User: A lone tryptophan sits in a loop between the long helices of my target, a WXG100 family type VII secretion target from Actinocatenispora.

Target: MSRMEIDTRAVRRYAPGLGDVASDLADALSTLNEALDADGGAWGDDKYGQAFLKNYGKPAKSTAHSIKQVVHGIRQMRENLVTAADNYDQTEDANTFTT

Starting binder, a two-helix minibinder: EEEEEEEEEEIEEEIEEFAKEFSRILKILEEFEKINKKLLKEAEKDGDSKLAKAIKALLKKVNSAKERVEKMIKILS

Folding the sequences together gives this model.
């Protein structure tokens, strides 16, 4: 059982939803930033930022950057997953198609 | 022969790396969710309706993202 089984149908079926939640996360972060924003993104110097630091032990701005990186990472991985599934299927189709 | 084996190994390694990255993302989302649930309660207690609504919307999207990421990890496993 050294062979990995990749369910490329499932990858293709569920990959678009990753893009949707990434976009929704980005929109929700913008909405939160607007609710906090007296001076253009106050994720560290307001009551939310202070409460965030108290409960999390890190500045809210640092966490906001991490979540923005999560949004970017999900989008990048969605693209890379679809490419990987395509490459895998093309290898399988080539072997089957010519016989 | 060597090229075919190398290509399959590279694809499998990529997929293993994707699963690791999704697991890292899931941990970040779980921590973010936990903190914002507590901050939501504080905003409601303070009567800050605009902030509470924004945090509720954020938590809904965080939960959806967690579910999608968990499912992708399972697919890639």
């Amino acid at each position: 059982m050294s062979r990995m089984e990749i369910d490329t149908r499932a990858v293709r079926r569920y990959a678009p939803g990753l893009g949707d939640v990434a976009s929704d996360l980005a929109d929700a972060l913008s909405t939160l930033n607007e609710a906090l924003d007296a001076d253009g993104g106050a994720w560290g110097d307001d009551k939310y930022g202070q409460a965030f630091l108290k409960n999390y032990g890190k500045p809210a701005k640092s966490t906001a950057h991490s979540i923005k990186q999560v949004v970017h990472g999900i989008r990048q991985m969605r693209e890379n997953l679809v490419t990987a599934a395509d490459n895998y299927d093309q290898t399988e189709d080539a072997n089957t198609f010519t016989t | 022969e060597e090229e075919e084996e190398e290509e399959e190994e590279e694809i499998e390694e990529e997929i293993e790396e994707f699963a690791k990255e999704f697991s890292r993302i899931l941990k970040i989302l779980e921590e973010f969710e936990k903190i914002n649930k507590k901050l939501l309660k504080e905003a409601e207690k303070d009567g800050d309706s605009k902030l509470a609504k924004a945090i509720k919307a954020l938590l809904k999207k965080v939960n959806s993202a967690k579910e999608r990421v968990e499912k992708m990890i399972k697919i890639l496993s």

Advisor: All structures and binding effects here are computed, not measured. Edited residues are the binder's, and the residues they touch are the target's. Each variant is made from the reference, the best design so far.

User: Binder Glu14 grazes Ala84, Ile15 contacts Met4 and Ile6, and Leu58 meets Ala28. Do p.Glu14Lys, p.Ile15Arg and p.Leu58Ile improve binding?

Advisor: No, predicted binding declines sharply, and no reliable pose emerges. Putting arginine against nonpolar side chains may be costly, though no edit is tested alone.

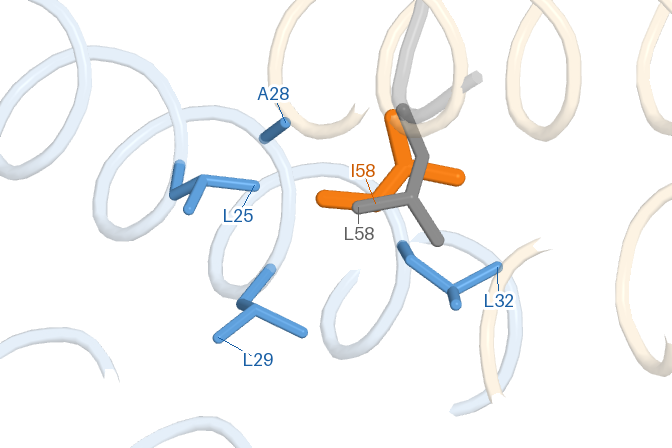
p.Leu58Ile near Ala28 and Leu32, overlaid on the earlier pose, with the old side chain gray, the new orange and target residues blue. In every panel, a dashed line is a polar contact in that particular model; only those that persist from model to model count as bonds in the text.

User: Binder Lys50 brushes Ala35, and Ala57 brushes Ala28. Is the target bound less tightly after p.Lys50Arg and p.Ala57Asn?

Advisor: No, more tightly in the model, so this becomes the reference. Arg50 rests on Ala35 and Ala38, while Asn57 stays marginal. Arginine's longer reach may explain the gain.

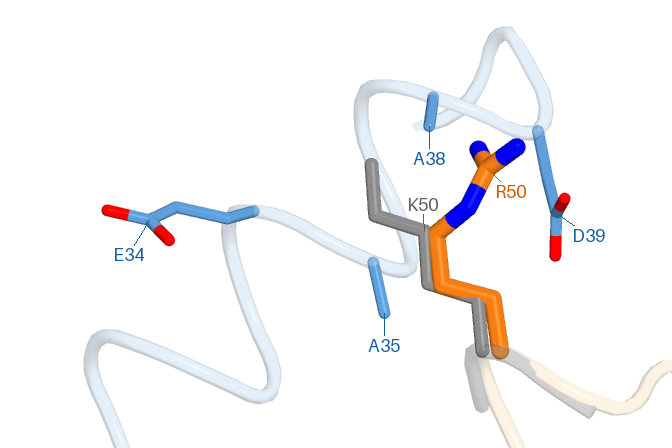
p.Lys50Arg near Ala35, Ala38 and Asp39.

User: Binder Leu39 contacts Tyr48 and Ala51, Arg50 sits as described, and Met72 meets Tyr14, Leu18 and Leu81. Do p.Leu39Gln, p.Arg50Val and p.Met72Lys help or hurt?

Advisor: They are predicted to hurt. The binder docks differently: Gln39 meets Tyr14, Val50 lies along Met4 to Ile6, and Lys72 moves to Tyr56 through Thr63. Losing hydrophobic anchors probably unsettles the original pose.

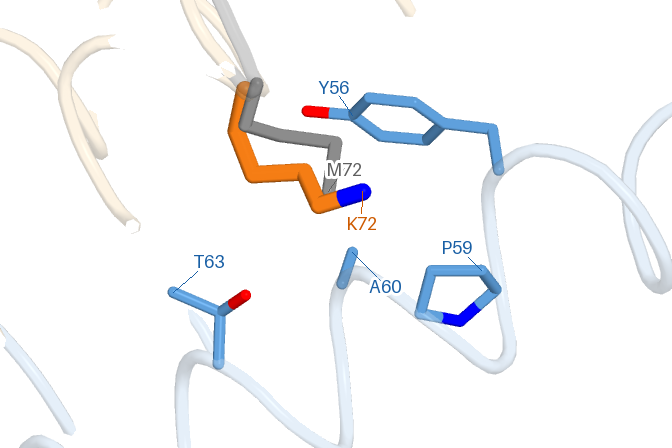
p.Met72Lys near Tyr56, Pro59 and Thr63, with the old binder overlaid on the new pose.

User: Binder Asn57 skims Ala28, Val69 skims Ile74, and Met72 fills its hydrophobic patch. Is binding better with p.Asn57His, p.Val69Thr and p.Met72Ser?

Advisor: No, computed binding declines. His57 rests on Ala28, but Thr69 has no lasting partner and Ser72 only grazes Leu18. Serine is probably too short and polar for that patch.

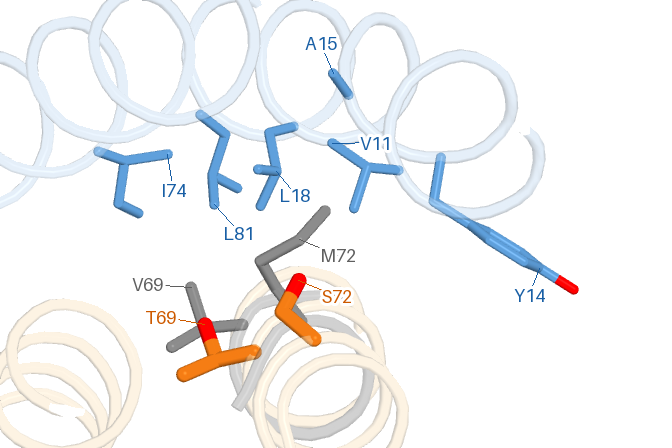
p.Met72Ser and p.Val69Thr near Tyr14, Leu18, Ile74 and Leu81.

User: From those same contacts at binder positions 50, 57 and 72, do p.Arg50Lys, p.Asn57Ala and p.Met72Phe loosen binding?

Advisor: Yes, it is predicted to loosen. Lys50 loses Ala38 and Ala57 disengages. Phe72 keeps methionine's partners and adds Ala15, but other helix 2 contacts slip. Since the earlier gain is also undone, phenylalanine cannot be singled out.

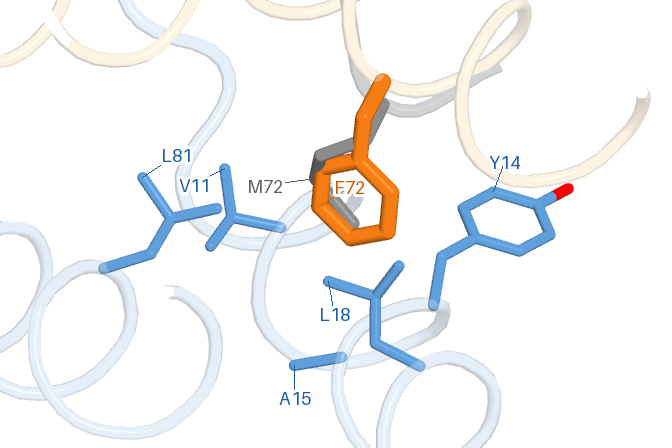
p.Met72Phe near Tyr14, Ala15, Leu18 and Leu81.

User: Binder Glu12 touches Met4; Phe22 touches Leu18, Met77 and Leu81; Leu58 touches Ala28 and Leu29. What do p.Glu12Ala, p.Phe22His and p.Leu58Arg do?

Advisor: They hurt badly in the prediction, leaving no dependable pose. Histidine and arginine likely bring too much polarity into the hydrophobic core.

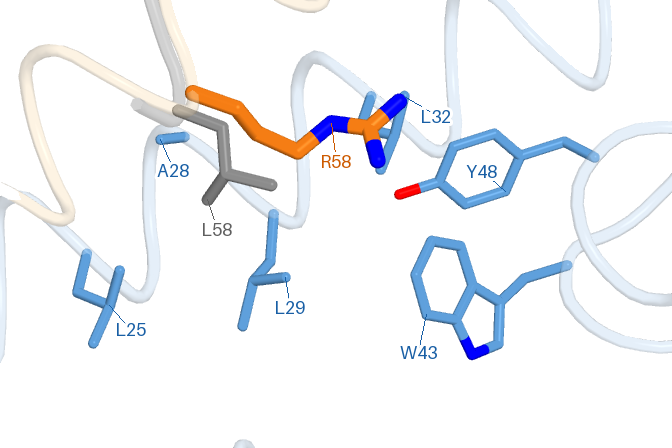
p.Leu58Arg near Ala28, Leu29 and Leu32, overlaid on the earlier pose.

User: Binder Glu8 touches Thr91 and hydrogen-bonds to Asn95, Phe18 contacts Met77, Asn80, Leu81 and Ala84, and Leu58 is as before. Do p.Glu8Val, p.Phe18His and p.Leu58Phe improve binding?

Advisor: No, predicted binding is on a par, and the reference stays. Val8 meets Tyr88 and Thr91, His18 loses Ala84, and Phe58 adds Leu32 and Ile67. Extra packing may offset the lost hydrogen bond.

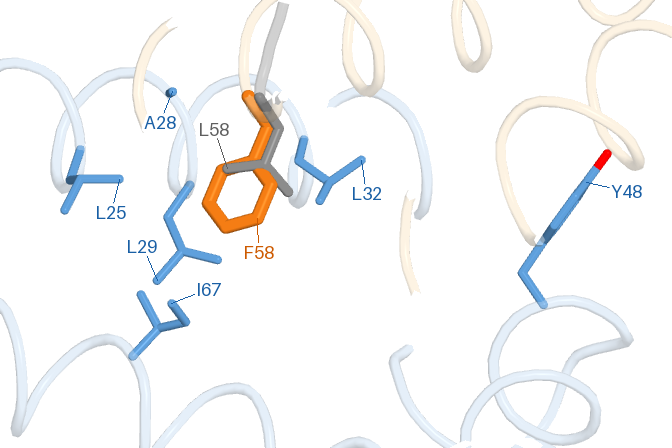
p.Leu58Phe near Ala28, Leu29, Leu32 and Ile67.

User: Binder Phe18 has those same partners, and Asp46 forms a salt bridge with Lys47. Is binding weaker after p.Phe18Glu and p.Asp46Gly?

Advisor: No, it is modelled as about equally tight, so neither is kept. Gly46 loses the bridge, while Glu18 still lies on Met77 and Leu81 and hydrogen-bonds to Asn80. That polar neighbor may explain why position 18 accepts varied chemistry.

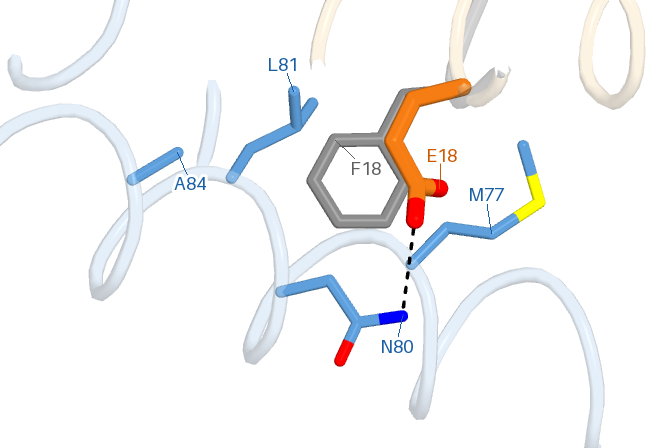
p.Phe18Glu near Met77, Asn80 and Leu81.

User: With binder Glu12 on Met4 and Phe18 unchanged, do p.Glu12Leu and p.Phe18Tyr help or hurt?

Advisor: They are predicted to help, and both carry forward. Leu12 spreads over Met4, Glu5, Ile6 and Tyr88, while Tyr18 keeps Met77, Asn80 and Leu81. Leucine plausibly contributes by tucking against the target's N-terminal stretch.

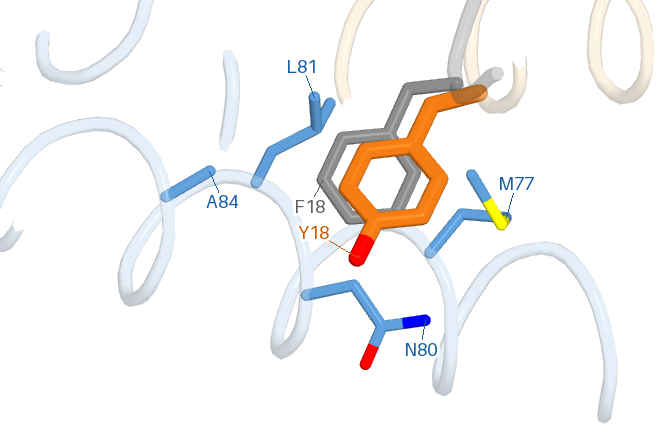
p.Phe18Tyr near Met77, Asn80 and Leu81.

User: Binder Phe32 contacts Phe52 and Ile67; Ile35 contacts Phe52, Asn55 and Tyr56; Asp46 now only skims Trp43 and Lys47. Do p.Phe32Trp, p.Ile35Leu and p.Asp46Arg strengthen binding?

Advisor: Yes, computed binding improves, giving a new reference. Trp32 spans Ala28, Leu29, Thr63 and Ile67, and Leu35 shifts to Pro59 and Thr63. Arg46 rests on Trp43 and pairs with the target's Asp46. Bridging the target's helices and matching its charge may both contribute.

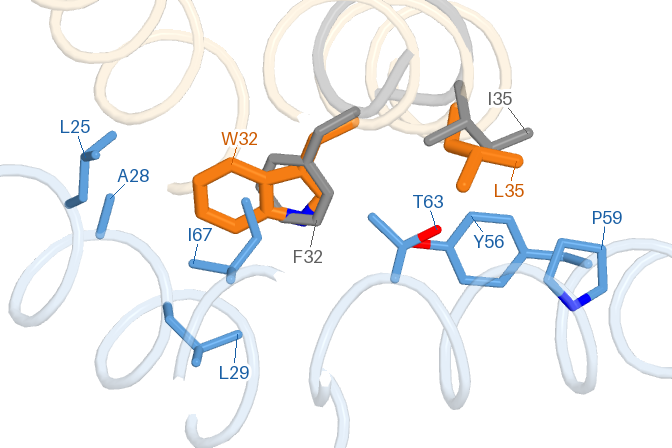
p.Phe32Trp and p.Ile35Leu near Leu29, Pro59, Thr63 and Ile67.

User: Binder Glu8 lies on Tyr88 and Thr91 near Glu92, and Glu42 on Trp43 and Phe52. Asp48, in the binder's loop, abuts Asp39 and hydrogen-bonds to Trp43. Do p.Glu8Lys, p.Glu42Phe and p.Asp48His weaken binding?

Advisor: No, predicted binding tightens, and all join the reference. Lys8 forms a salt bridge with Glu92, Phe42 nestles among Trp43, Tyr48, Gly49 and Phe52, and His48 hydrogen-bonds to the Ala42 backbone. Relieved acid repulsion and aromatic packing are both likely causes.

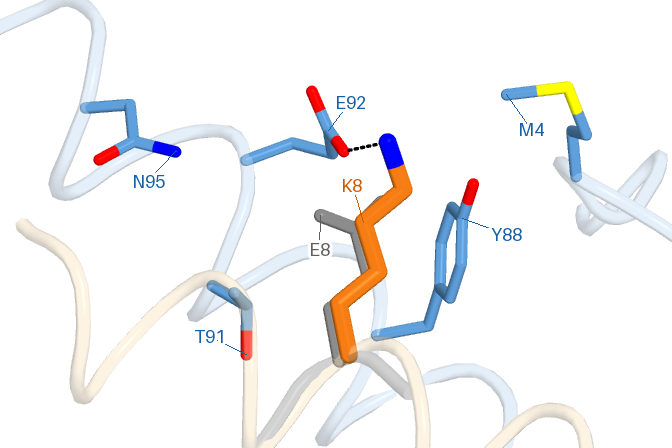
p.Glu8Lys near Tyr88 and Glu92.

User: Binder Phe42 occupies that aromatic cluster, and Leu76 touches Leu81. How do p.Phe42Gly and p.Leu76Tyr fare?

Advisor: They hurt greatly in the model. Gly42 merely grazes Phe52, and Tyr76 turns to Ile6. Glycine probably leaves the cluster unfilled and may loosen the helix.

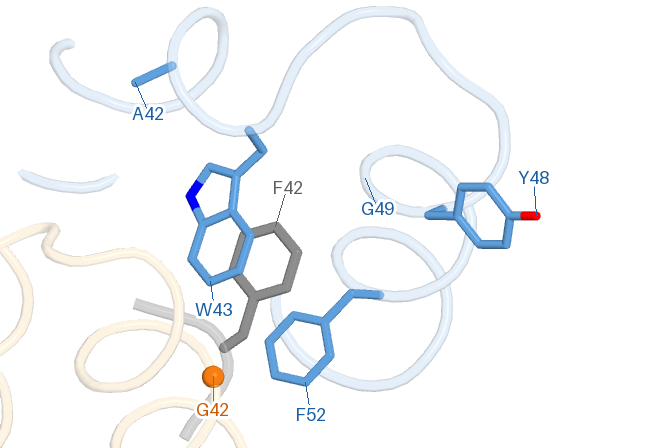
p.Phe42Gly near Trp43, Tyr48 and Phe52.

User: Binder Leu12 covers Arg3 through Ile6 plus Tyr88, and Trp32 bridges the helices. Does reverting them with p.Leu12Glu and p.Trp32Phe improve binding?

Advisor: No, predicted binding falls steeply. Glu12 hydrogen-bonds to Tyr88 but loses Arg3 and Glu5, while Phe32 loses Ala28 and Leu29. Reduced hydrophobic burial at either site could be responsible.

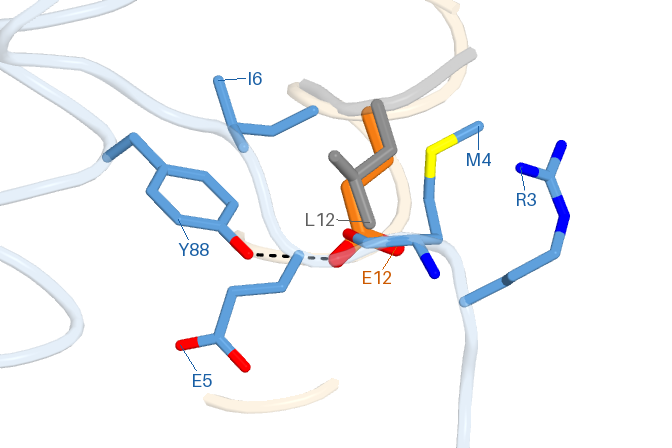
p.Leu12Glu near Met4, Ile6 and Tyr88.

User: Binder Ile25 contacts Val70 and Ile74, Asn36 skims Leu32 and Tyr56, and Ile55 skims Leu32. Is binding looser with p.Ile25Val, p.Asn36Arg and p.Ile55Pro?

Advisor: Yes, it is expected to be looser. Arg36 rests on Leu32 and hydrogen-bonds to Tyr56, but Val25 loses Ile74. Pro55 stays marginal and may distort helix 2.

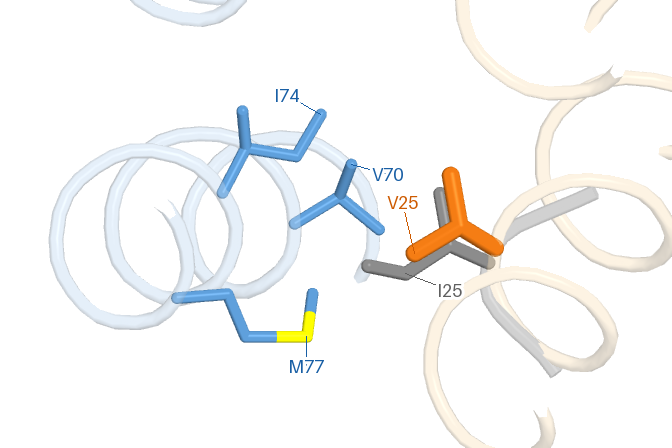
p.Ile25Val near Val70 and Ile74.

User: Binder Leu29 touches Leu25, Lys61 touches Asp24, and Lys71 touches Tyr14. Do p.Leu29His, p.Lys61His and p.Lys71Arg help or hurt?

Advisor: They are predicted to hurt severely. His61 and Arg71 keep their partners, His61 adding Ala28, but His29 leaves Leu25 and only brushes Val70. A polar ring in the core is one suspect; less positive charge beside Asp24 is another.

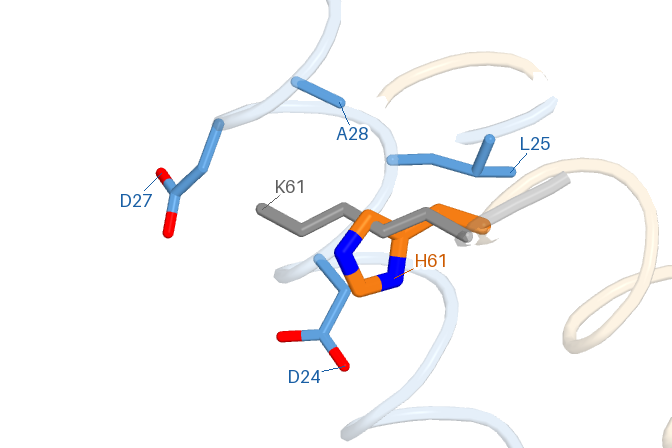
p.Lys61His near Asp24 and Ala28.

User: Binder Glu4 rests on Ala94, and Glu14 grazes Ala84. Do p.Glu4Thr and p.Glu14Gln improve binding?

Advisor: No, computed binding is about level, so the reference stands. Thr4 moves to Thr91, and Gln14 has no stable contact. Both positions seem peripheral.

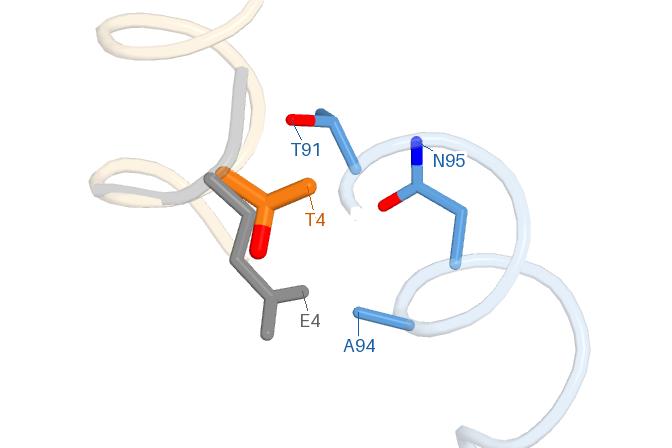
p.Glu4Thr near Thr91 and Ala94.

User: Which design is best overall, and what does this target want?

Advisor: The best combines p.Glu8Lys, p.Glu12Leu, p.Phe18Tyr, p.Phe32Trp, p.Ile35Leu, p.Glu42Phe, p.Asp46Arg, p.Asp48His, p.Lys50Arg and p.Ala57Asn. It is predicted to bind far better than the start, with a confidently modelled interface.

Its sequence: EEEEEEEKEEILEEIEEYAKEFSRILKILEEWEKLNKKLLKFAEKRGHSRLAKAIKNLLKKVNSAKERVEKMIKILS

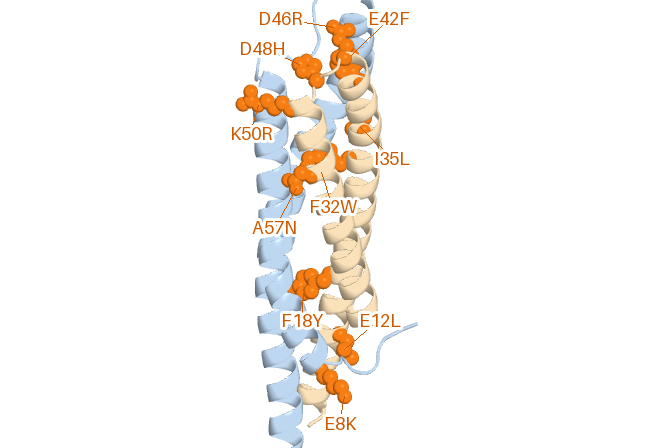
The final complex, with the target pale blue, the binder pale orange and side chains changed from the start as orange spheres.

Although the edits come in groups, the predictions favor a long hydrophobic face on the binder: leucine at 12 against the target's N-terminal stretch, tryptophan at 32 between its helices, and phenylalanine at 42 beside its Trp43. Binder positions 15, 22, 25, 29, 35, 39, 58 and 72 complete that face with sizable nonpolar side chains.

At the rim, they favor binder Lys8, Arg46 and Arg50 opposite target Glu92, Asp46 and Asp39, respectively. Binder positions 4 and 18 appear more tolerant. The things to avoid are acids facing target acids, charged or polar groups in the core, shrunken anchors, and probably glycine or proline within the helices.